Researcher: The target is dTDP-4-dehydrorhamnose 3,5-epimerase: MIEGVVYTPLLRIEHPKGDIFRGLKASEPSFSSFGEAYFSSITNGEIKGWKKHRKMVLNLIVPVGAIKFVIYDDRPDSSTYGQFSRFTLSPENYARLTVPHGVWLAFQGVGCELNLLLNIASIEHDPEESMSQPISQVEYNWSDE

The starting antibody Fv, numbered sequentially along each chain, is: VH: QVQLQQSGPGLVKPSGTLSLTCAVSGASIDSGLAGSWVRQSPGRGLEWIGGILSFSTISYSPSLKSRVTMSVDQPKNQFSLHLTSVTAADTAVYYCARGLFLLKYWGQGTLVTVSS VL: DIQLTQSPSSLSVSVGDRVTITCRASQAISGNMAWYQQKPGKAPKLLLYAADERASGVPSRFSGSGSGTDFTLTISSLQPEDFATYYCQHTYYRPFFGGGTKVEIK

Predicted starting complex, target first:
């Protein structure tokens, strides 16, 4: 497990009129601050990334479809420097993925229909605090499980 | 303590192949990252050559891509550089490093001279 | 590729001086700048990353600043062990290094 990455199983509470999908509580250790929350979708097979945030802590949830996340740690003083980690989130594997600042993140749509993530971000969007690399810059094998 | 130790010949004939090996101690390359190669010459300064991952994903500098291969020897915890069809312009100090973009750990450097 | 213009190419300075080295990118890189120190016959050593973060073990007299295209490395009070060549490097795309700044004793 990459240092600072936290995988938190979440409750999906059955209800006759529709299930309750738990998200994030301010009292949880993986919460640092609130800046904004947004949804992002991704088509089956498509890959977004690589992106690194210098300040934002991400809390990611996939309430619809399925999304594979890949994280690369290039932080010089990390105990997990050079490590890759992967996680698949979905309503069937319902969890929150917390991504610390300073690591690279990319993700791929796995579900055949709508794939939707929610990011509960620690800061508002600021293009000056993030950087990007082309997907091809890191030749990760996305078809390998 | 992570340490990188380079080995390989310091003299290569024109048209030949430059071959260097970097041995990693204090960290496993099985975790995904193997490392990168950088060269340095008075005329070109520091030049990133490429990086390699333990699971066969490789990135090379476009200007050198046609002449460069890199490989990983996981049992020996080593990664290697091969540069073919060398000329005098390839004379440089070659460094291995652990990192792809941001380079934390560096080898001792190897002066490779291309000369008949 | 995103080019880096590092200036000056050399400095002649005294112990105790404040040293400022600049690095300009040909397009915005959002603070994704690293700085290395290299002494003769040695490999480069990482000093700073993400424009202003010091790597472990780097003295506090080394500081960085900048965002967008303009970046600065500052040595607040030069020490005898700081005479070296300094390189900037962006990590936005393929790593690309500046031309270097040689800091020499006056």
């Amino acid at each position: 497990m990459i240092e600072g990455v936290v995988y938190t199983p979440l409750l999906r509470i059955e209800h006759p009129k529709g299930d309750i999908f738990r998200g994030l509580k301010a009292s949880e250790p993986s919460f640092s601050s609130f800046g904004e929350a947004y949804f992002s979708s991704i088509t089956n097979g498509e890959i977004k990334g690589w992106k690194k945030h210098r300040k934002m802590v991400l809390n990611l949830i996939v309430p619809v479809g399925a999304i594979k996340f890949v994280i690369y740690d290039d932080r010089p003083d990390s105990s997990t420097y050079g490590q890759f980690s992967r996680f698949t989130l979905s309503p069937e594997n319902y969890a929150r993925l917390t991504v610390p600042h300073g690591v690279w993140l990319a993700f791929q749509g796995v579900g055949c229909e709508l794939n939707l993530l929610l990011n509960i971000a620690s800061i508002e969007h600021d293009p000056e605090e993030s950087m990007s690399q082309p997907i091809s810059q890191v030749e990760y094998n996305w078809s390998d499980e | 303590q992570v340490q990188l130790q380079q080995s390989g010949p310091g003299l290569v004939k024109p048209s030949g192949t430059l071959s260097l090996t970097c041995a990693v101690s204090g960290a496993s390359i099985d975790s995904g990252l193997a490392g990168s190669w950088v060269r340095q010459s008075p005329g070109r300064g520091l030049e990133w050559i490429g990086g390699i991952l333990s699971f066969s994903t490789i990135s090379y500098s476009p200007s050198l891509k046609s002449r460069v291969t890199m490989s990983v020897d996981q049992p020996k915890n080593q990664f290697s550089l091969h540069l073919t069809s060398v000329t005098a312009a390839d004379t440089a100090v070659y460094y291995c490093a652990r990192g792809l973009f941001l380079l934390k750990y560096w080898g001792q450097g190897t002066l490779v001279t291309v000369s008949s | 590729d995103i080019q880096l213009t590092q200036s000056p190419s050399s400095l002649s300075v005294s112990v105790g001086d404040r040293v400022t080295i600049t690095c300009r990118a040909s397009q915005a890189i959002s603070g994704n700048m690293a700085w290395y120190q290299q002494k003769p016959g040695k490999a480069p050593k990482l000093l700073l990353y993400a424009a202003d973060e010091r790597a472990s073990g780097v003295p506090s007299r080394f500081s960085g600043s900048g965002s967008g295209t303009d970046f600065t490395l500052t040595i607040s009070s030069l020490q005898p062990e700081d005479f070296a060549t300094y390189y900037c490097q962006h990590t936005y795309y393929r790593p690309f290094f500046g031309g270097g700044t040689k800091v020499e004793i006056k």

Modeller: All structures and binding changes here are computational predictions, not observations.

Researcher: Does VH G99K with VL T91L give stronger predicted binding than the starting design?

Modeller: No, predicted binding weakens greatly. Originally, VH Gly99 in CDR-H3 grazes the target's Tyr81, and the backbone of VL Thr91 in CDR-L3 hydrogen-bonds to the target's Gln133. The mutant has no reliable pose, so contacts cannot explain the loss. The starting design remains the baseline.

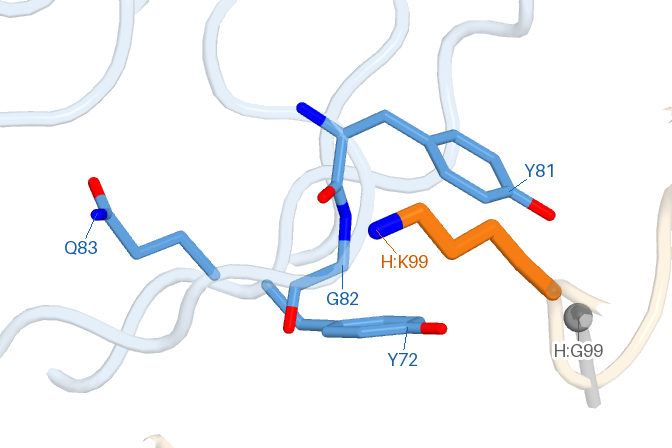
VH G99K, laid onto the earlier pose near target Tyr81 and Gly82, with the old side chain gray, the new orange and target residues blue. Here and below, any dashes link polar atoms that lie close in one sampled model; the text counts only contacts that most of the models share.

Researcher: True or false: VL T91Y alone would cost some binding.

Modeller: False; it is predicted to gain binding. VL Tyr91 keeps the backbone bond to the target's Gln133 and adds one to Gln137. VL Ser30 gains a hydrogen bond to target Ser132 and VL Tyr93 settles against target Gln137, though VH Leu100 leaves target Tyr72. The larger ring may seat the light-chain loops better. This becomes the baseline.

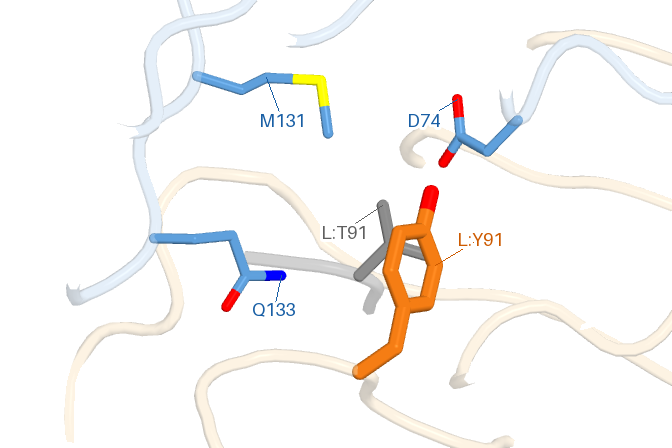
VL T91Y beside target Asp74, Met131 and Gln133.

Researcher: Is it a worse binder after VL A50Y/Y92L?

Modeller: Yes, far worse in the prediction. In CDR-L2, VL Tyr50 reaches the target's Lys52 but loses alanine's backbone bond to Arg54. VL Leu92 bonds to target Gln133 through its backbone, but gives up tyrosine's broad contact with Ser132, Gln133 and Pro134. VL Ser30 also stops bonding to target Ser132. Either change could be responsible, and neither is kept.

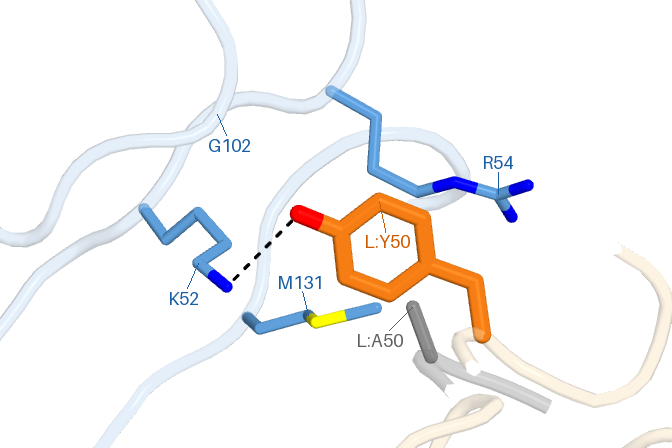
VL A50Y with target Lys52, Arg54 and Met131.

Researcher: Would VH F55I with VL A55R disrupt binding?

Modeller: Yes, the model has binding weakened. VH Phe55 in CDR-H2 rests against the target's Phe84 and Tyr140, while isoleucine finds no lasting contact. VL Arg55 reaches target Pro76, where alanine only skimmed Asp77, but VH Lys104 loses its salt bridge to that aspartate. The added positive charge may disturb the pairing, though neither change is isolated. The baseline stays.

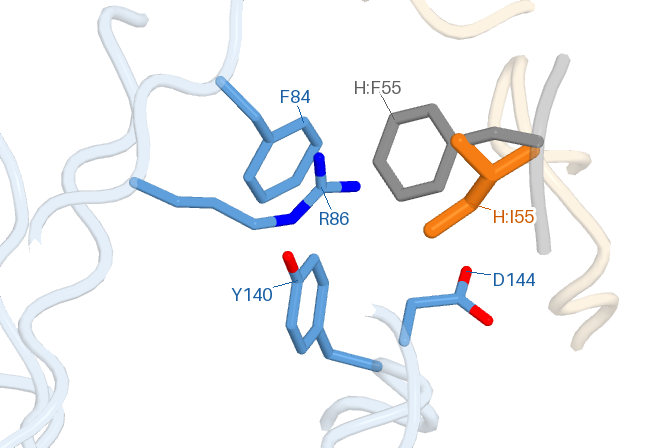
VH F55I near target Phe84 and Tyr140.

Researcher: Does VH F101G/K104D bring stronger binding?

Modeller: No, predicted binding falls sharply. Glycine removes the CDR-H3 ring that lies against the target's Gln137 and Val138. VH Asp104 still touches target Tyr81, but loses lysine's contact with Pro76 and its salt bridge to Asp77. Stripping a hydrophobic contact and placing an acid near another acid could both hurt. We drop the pair.

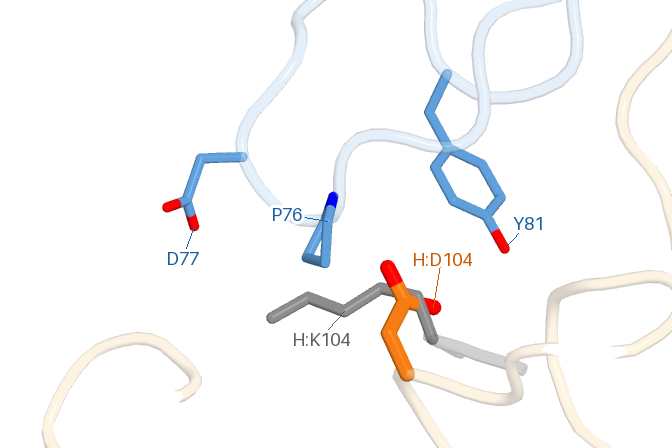
VH K104D beside target Pro76, Asp77 and Tyr81.

Researcher: True or false: VL S30A would cost some binding.

Modeller: True, a large loss is predicted. VL Ser30 in CDR-L1 hydrogen-bonds to both the backbone and side chain of the target's Ser132. Alanine lacks the hydroxyl and only brushes that region. VH Leu33 also loses its backbone bond to target Gly82. As this is a lone change, the hydroxyl looks like an important anchor, and serine stays.

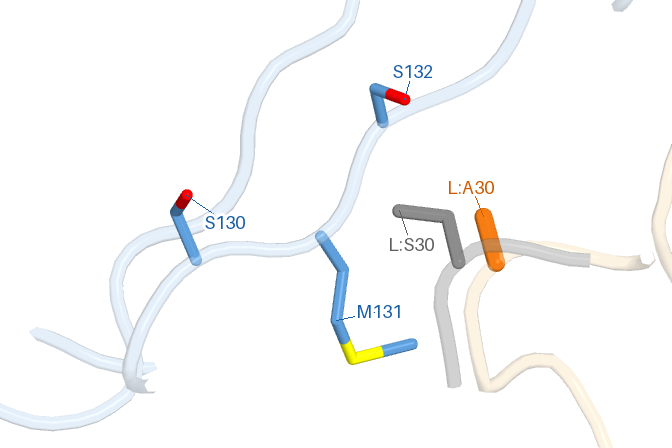
VL S30A near target Met131 and Ser132.

Researcher: Is the binder worse after VH L102T?

Modeller: Yes, it is predicted to bind worse. Threonine keeps this CDR-H3 position's backbone bond to the target's Tyr81 and gains a hydrogen bond to Asp74, but loses leucine's contact with Pro76. The salt bridge from VH Lys104 to target Asp77 goes too. Proline's nonpolar ring probably suits leucine better, so we keep the baseline.

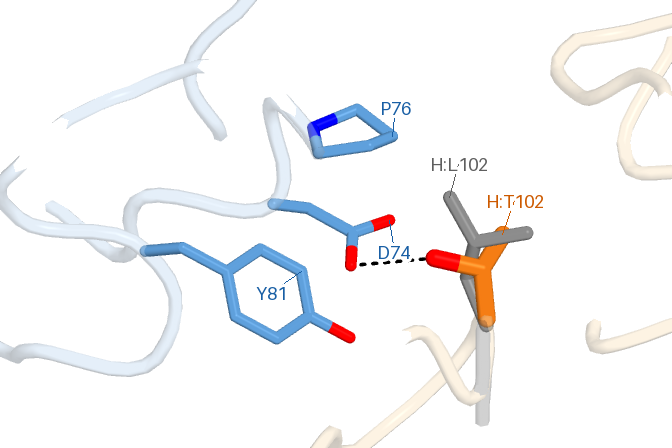
VH L102T with target Asp74, Pro76 and Tyr81.

Researcher: Would VH G99K with VL S56T disrupt binding?

Modeller: Yes, severely, according to the model. VH Lys99 bonds to the target's Tyr81 and lies against Gly82. VL Thr56 in CDR-L2 keeps serine's contacts with target Asp77 and adds a hydrogen bond. VH Phe101 slips off target Val138, but the contacts hardly explain so large a drop. Both G99K mutants fare badly, which hints that the loop needs glycine's flexibility, although each has a second change. Neither change is adopted.

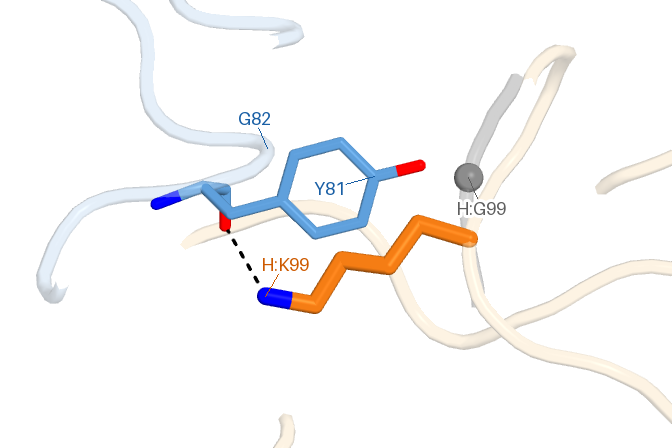
VH G99K beside target Tyr81 and Gly82.

Researcher: Does VL N32W/Y92E improve on the baseline?

Modeller: No, predicted binding is much weaker. In the baseline, VL Asn32 in CDR-L1 nestles against the target's Trp104 and Met131 and hydrogen-bonds to Ser132 and Gln133, while VL Tyr92 covers target Ser132 through Pro134. The mutant cannot be placed with confidence, so crowding by tryptophan and loss of the tyrosine ring are only possible reasons. We discard it.

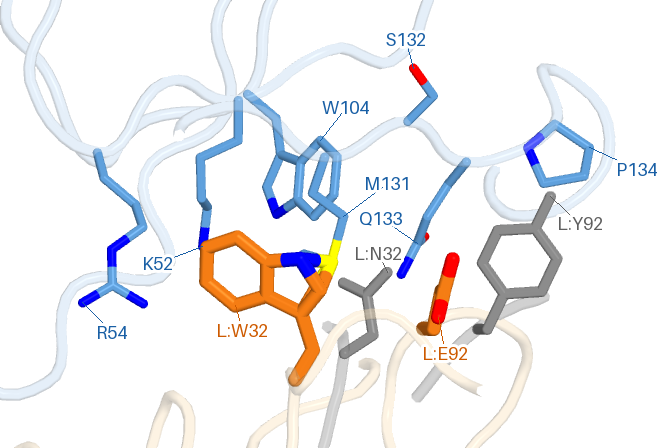
VL N32W/Y92E near target Trp104 and Met131 through Pro134.

Researcher: True or false: VH F55N/K104R would cost some binding.

Modeller: False; the prediction shows a gain. VH Arg104 keeps lysine's contacts, including the salt bridge to the target's Asp77, and adds a hydrogen bond to the Pro76 backbone. VH Asn55 gives up target Phe84 and Tyr140 and merely skims Asp144. Elsewhere, VL Ser56 gains a bond to target Asp77, and VL Arg94 to Gln137. Arginine's broad, hydrogen-bonding tip is a plausible cause, but it is not isolated. Both changes enter the baseline.

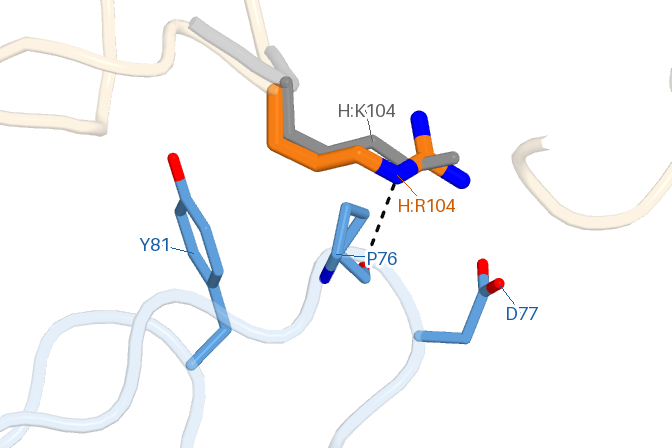
VH K104R with target Pro76, Asp77 and Tyr81.

Researcher: Is it a worse binder after VH I58L/L102T?

Modeller: Yes, predicted binding is worse. At VH 58 in CDR-H2, either residue only grazes the target's Glu139. VH Thr102 again holds target Tyr81 through its backbone but loses Pro76, and VL Tyr91 loses its bond to target Gln137. Since L102T also does worse alone, it is the likelier cause. The baseline stands.

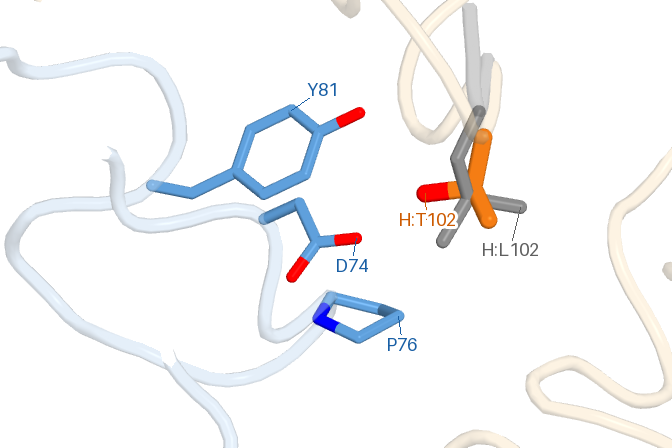
VH L102T near target Asp74, Pro76 and Tyr81.

Researcher: Would VH F101L with VL G31Y disrupt binding?

Modeller: Yes, heavy disruption is predicted. VH Leu101 still touches the target's Gln137 but no longer Val138. VL Tyr31 meets target Arg54, Glu128 and Met131 where glycine had little contact, yet neighbouring VL Ser30 loses all hold on target Ser132. The added bulk may displace that anchor, and the shorter reach of VH Leu101 may contribute. Neither is carried forward.

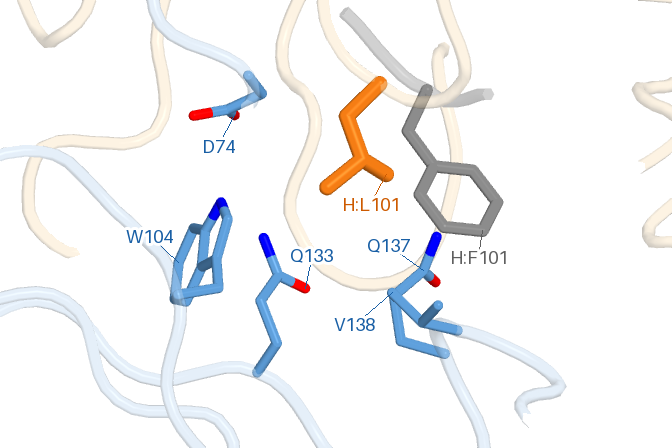
VH F101L beside target Gln133, Gln137 and Val138.

Researcher: Does VH G32Y strengthen binding?

Modeller: No, modelled binding weakens. This CDR-H1 glycine lightly touches the target's Gly82 through Phe84. Tyrosine lies against target Phe84 and Tyr140 and bonds to Asp144, but VH Leu33 no longer rests on target Gly82, and VL Tyr91 loses its bond to target Gln137. Fitting the ring seems to shift other contacts, so glycine stays.

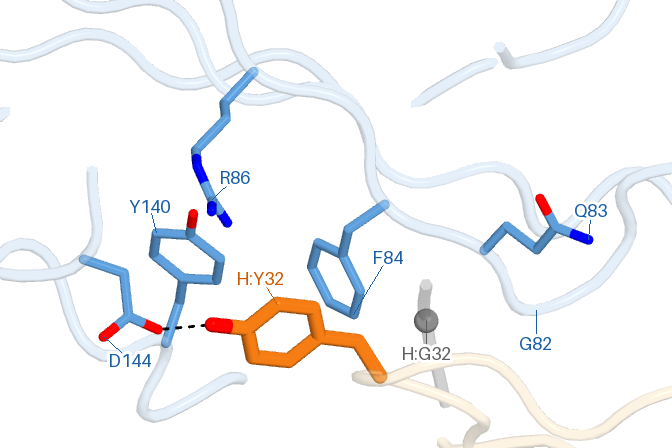
VH G32Y among target Gly82, Phe84, Tyr140 and Asp144.

Researcher: True or false: VL R94G would cost some binding.

Modeller: False; predicted binding stays about level. This CDR-L3 residue bonds to the target's Gln137 through its backbone, which glycine does too, so the side chain appears dispensable. VL Tyr93 loses its own backbone bond there at little apparent cost. With no gain, the baseline keeps arginine.

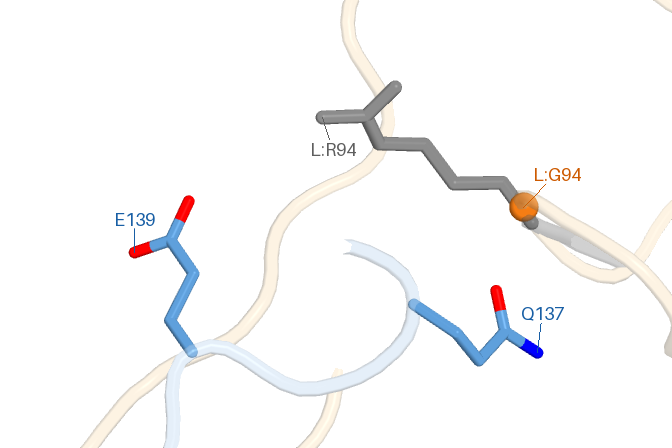
VL R94G near target Gln137 and Glu139.

Researcher: Is the binder worse after VL Y91D?

Modeller: Yes, it is expected to bind far worse. VL Asp91 still bonds to the target's Gln133, but loses Gln137 and puts a negative charge close to Asp74. VL Ser30 also lets go of target Ser132. Repulsion and the missing ring probably unseat the light-chain loops, consistent with tyrosine outperforming the small threonine. Tyrosine remains.

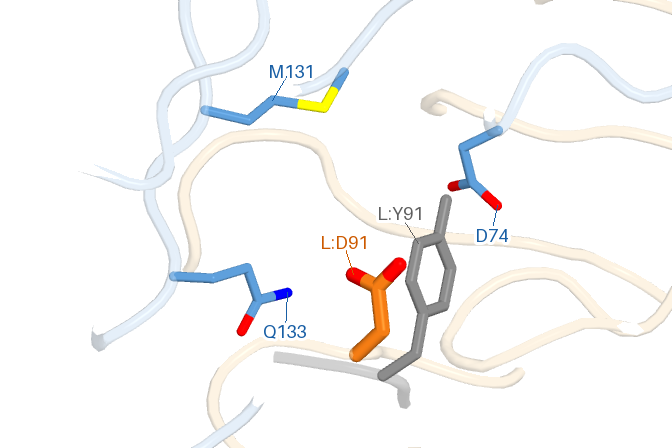
VL Y91D beside target Asp74, Met131 and Gln133.

Researcher: Would VL S30E/Y93D disrupt binding?

Modeller: Yes, binding suffers in the prediction. VL Glu30 loses serine's bonds to the target's Ser132, perhaps being too long to make them. VL Asp93 only brushes target Gln137, whereas tyrosine spreads over Pro134, Ser136 and Gln137. Either loss could matter, and we keep neither change.

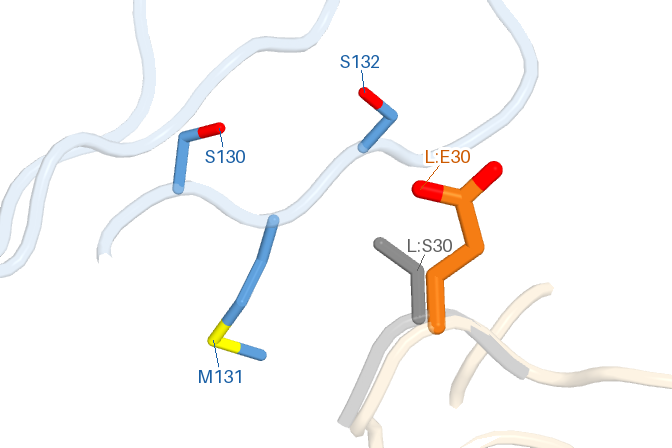
VL S30E near target Met131 and Ser132.

Researcher: Does VH G32Y/L100A bring stronger binding?

Modeller: No, predicted binding declines. VH Tyr32 now bonds to the target's Arg86, and VH Ala100 in CDR-H3 loses leucine's contact with target Val138. G32Y does worse alone too, so the cost of shortening the leucine is unclear. The baseline is unchanged.

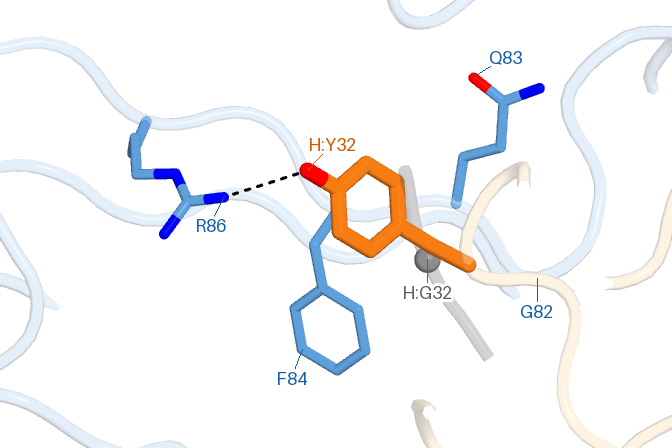
VH G32Y with target Gly82, Phe84 and Arg86.

Researcher: Which design is best overall?

Modeller: The one carrying VL T91Y and VH F55N/K104R. It has a confidently modelled interface and is predicted to bind far better than the start: VH: QVQLQQSGPGLVKPSGTLSLTCAVSGASIDSGLAGSWVRQSPGRGLEWIGGILSNSTISYSPSLKSRVTMSVDQPKNQFSLHLTSVTAADTAVYYCARGLFLLRYWGQGTLVTVSS VL: DIQLTQSPSSLSVSVGDRVTITCRASQAISGNMAWYQQKPGKAPKLLLYAADERASGVPSRFSGSGSGTDFTLTISSLQPEDFATYYCQHYYYRPFFGGGTKVEIK

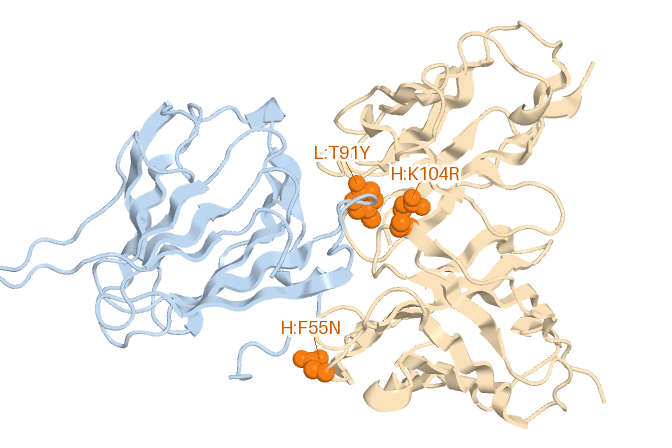
The whole final complex, with the target pale blue, the binder pale orange and side chains that differ from the start as orange spheres.

Researcher: What does this target want from a binder?

Modeller: Around the target's Pro76, Asp77 and Tyr81, the predictions favor nonpolar leucine at VH 102 and a positive side chain at VH 104, arginine in the best design. Along target Met131 through Val138, they favor a small hydroxyl at VL 30 and tyrosine at VL 91. Evidence from paired changes also supports keeping VL Asn32, Tyr92 and Tyr93, and VH Phe101. The side chain at VL 94 matters little, and VH 55 need not be aromatic.

They disfavor acids at VL 91, near target Asp74, and probably at VH 104, near target Asp77. They also disfavor bulk in place of VH Gly32 and, less certainly, VH Gly99 and VL Gly31. New contacts tend not to pay in these predictions when they displace existing ones, especially the hydrogen bonds to the target's Ser132.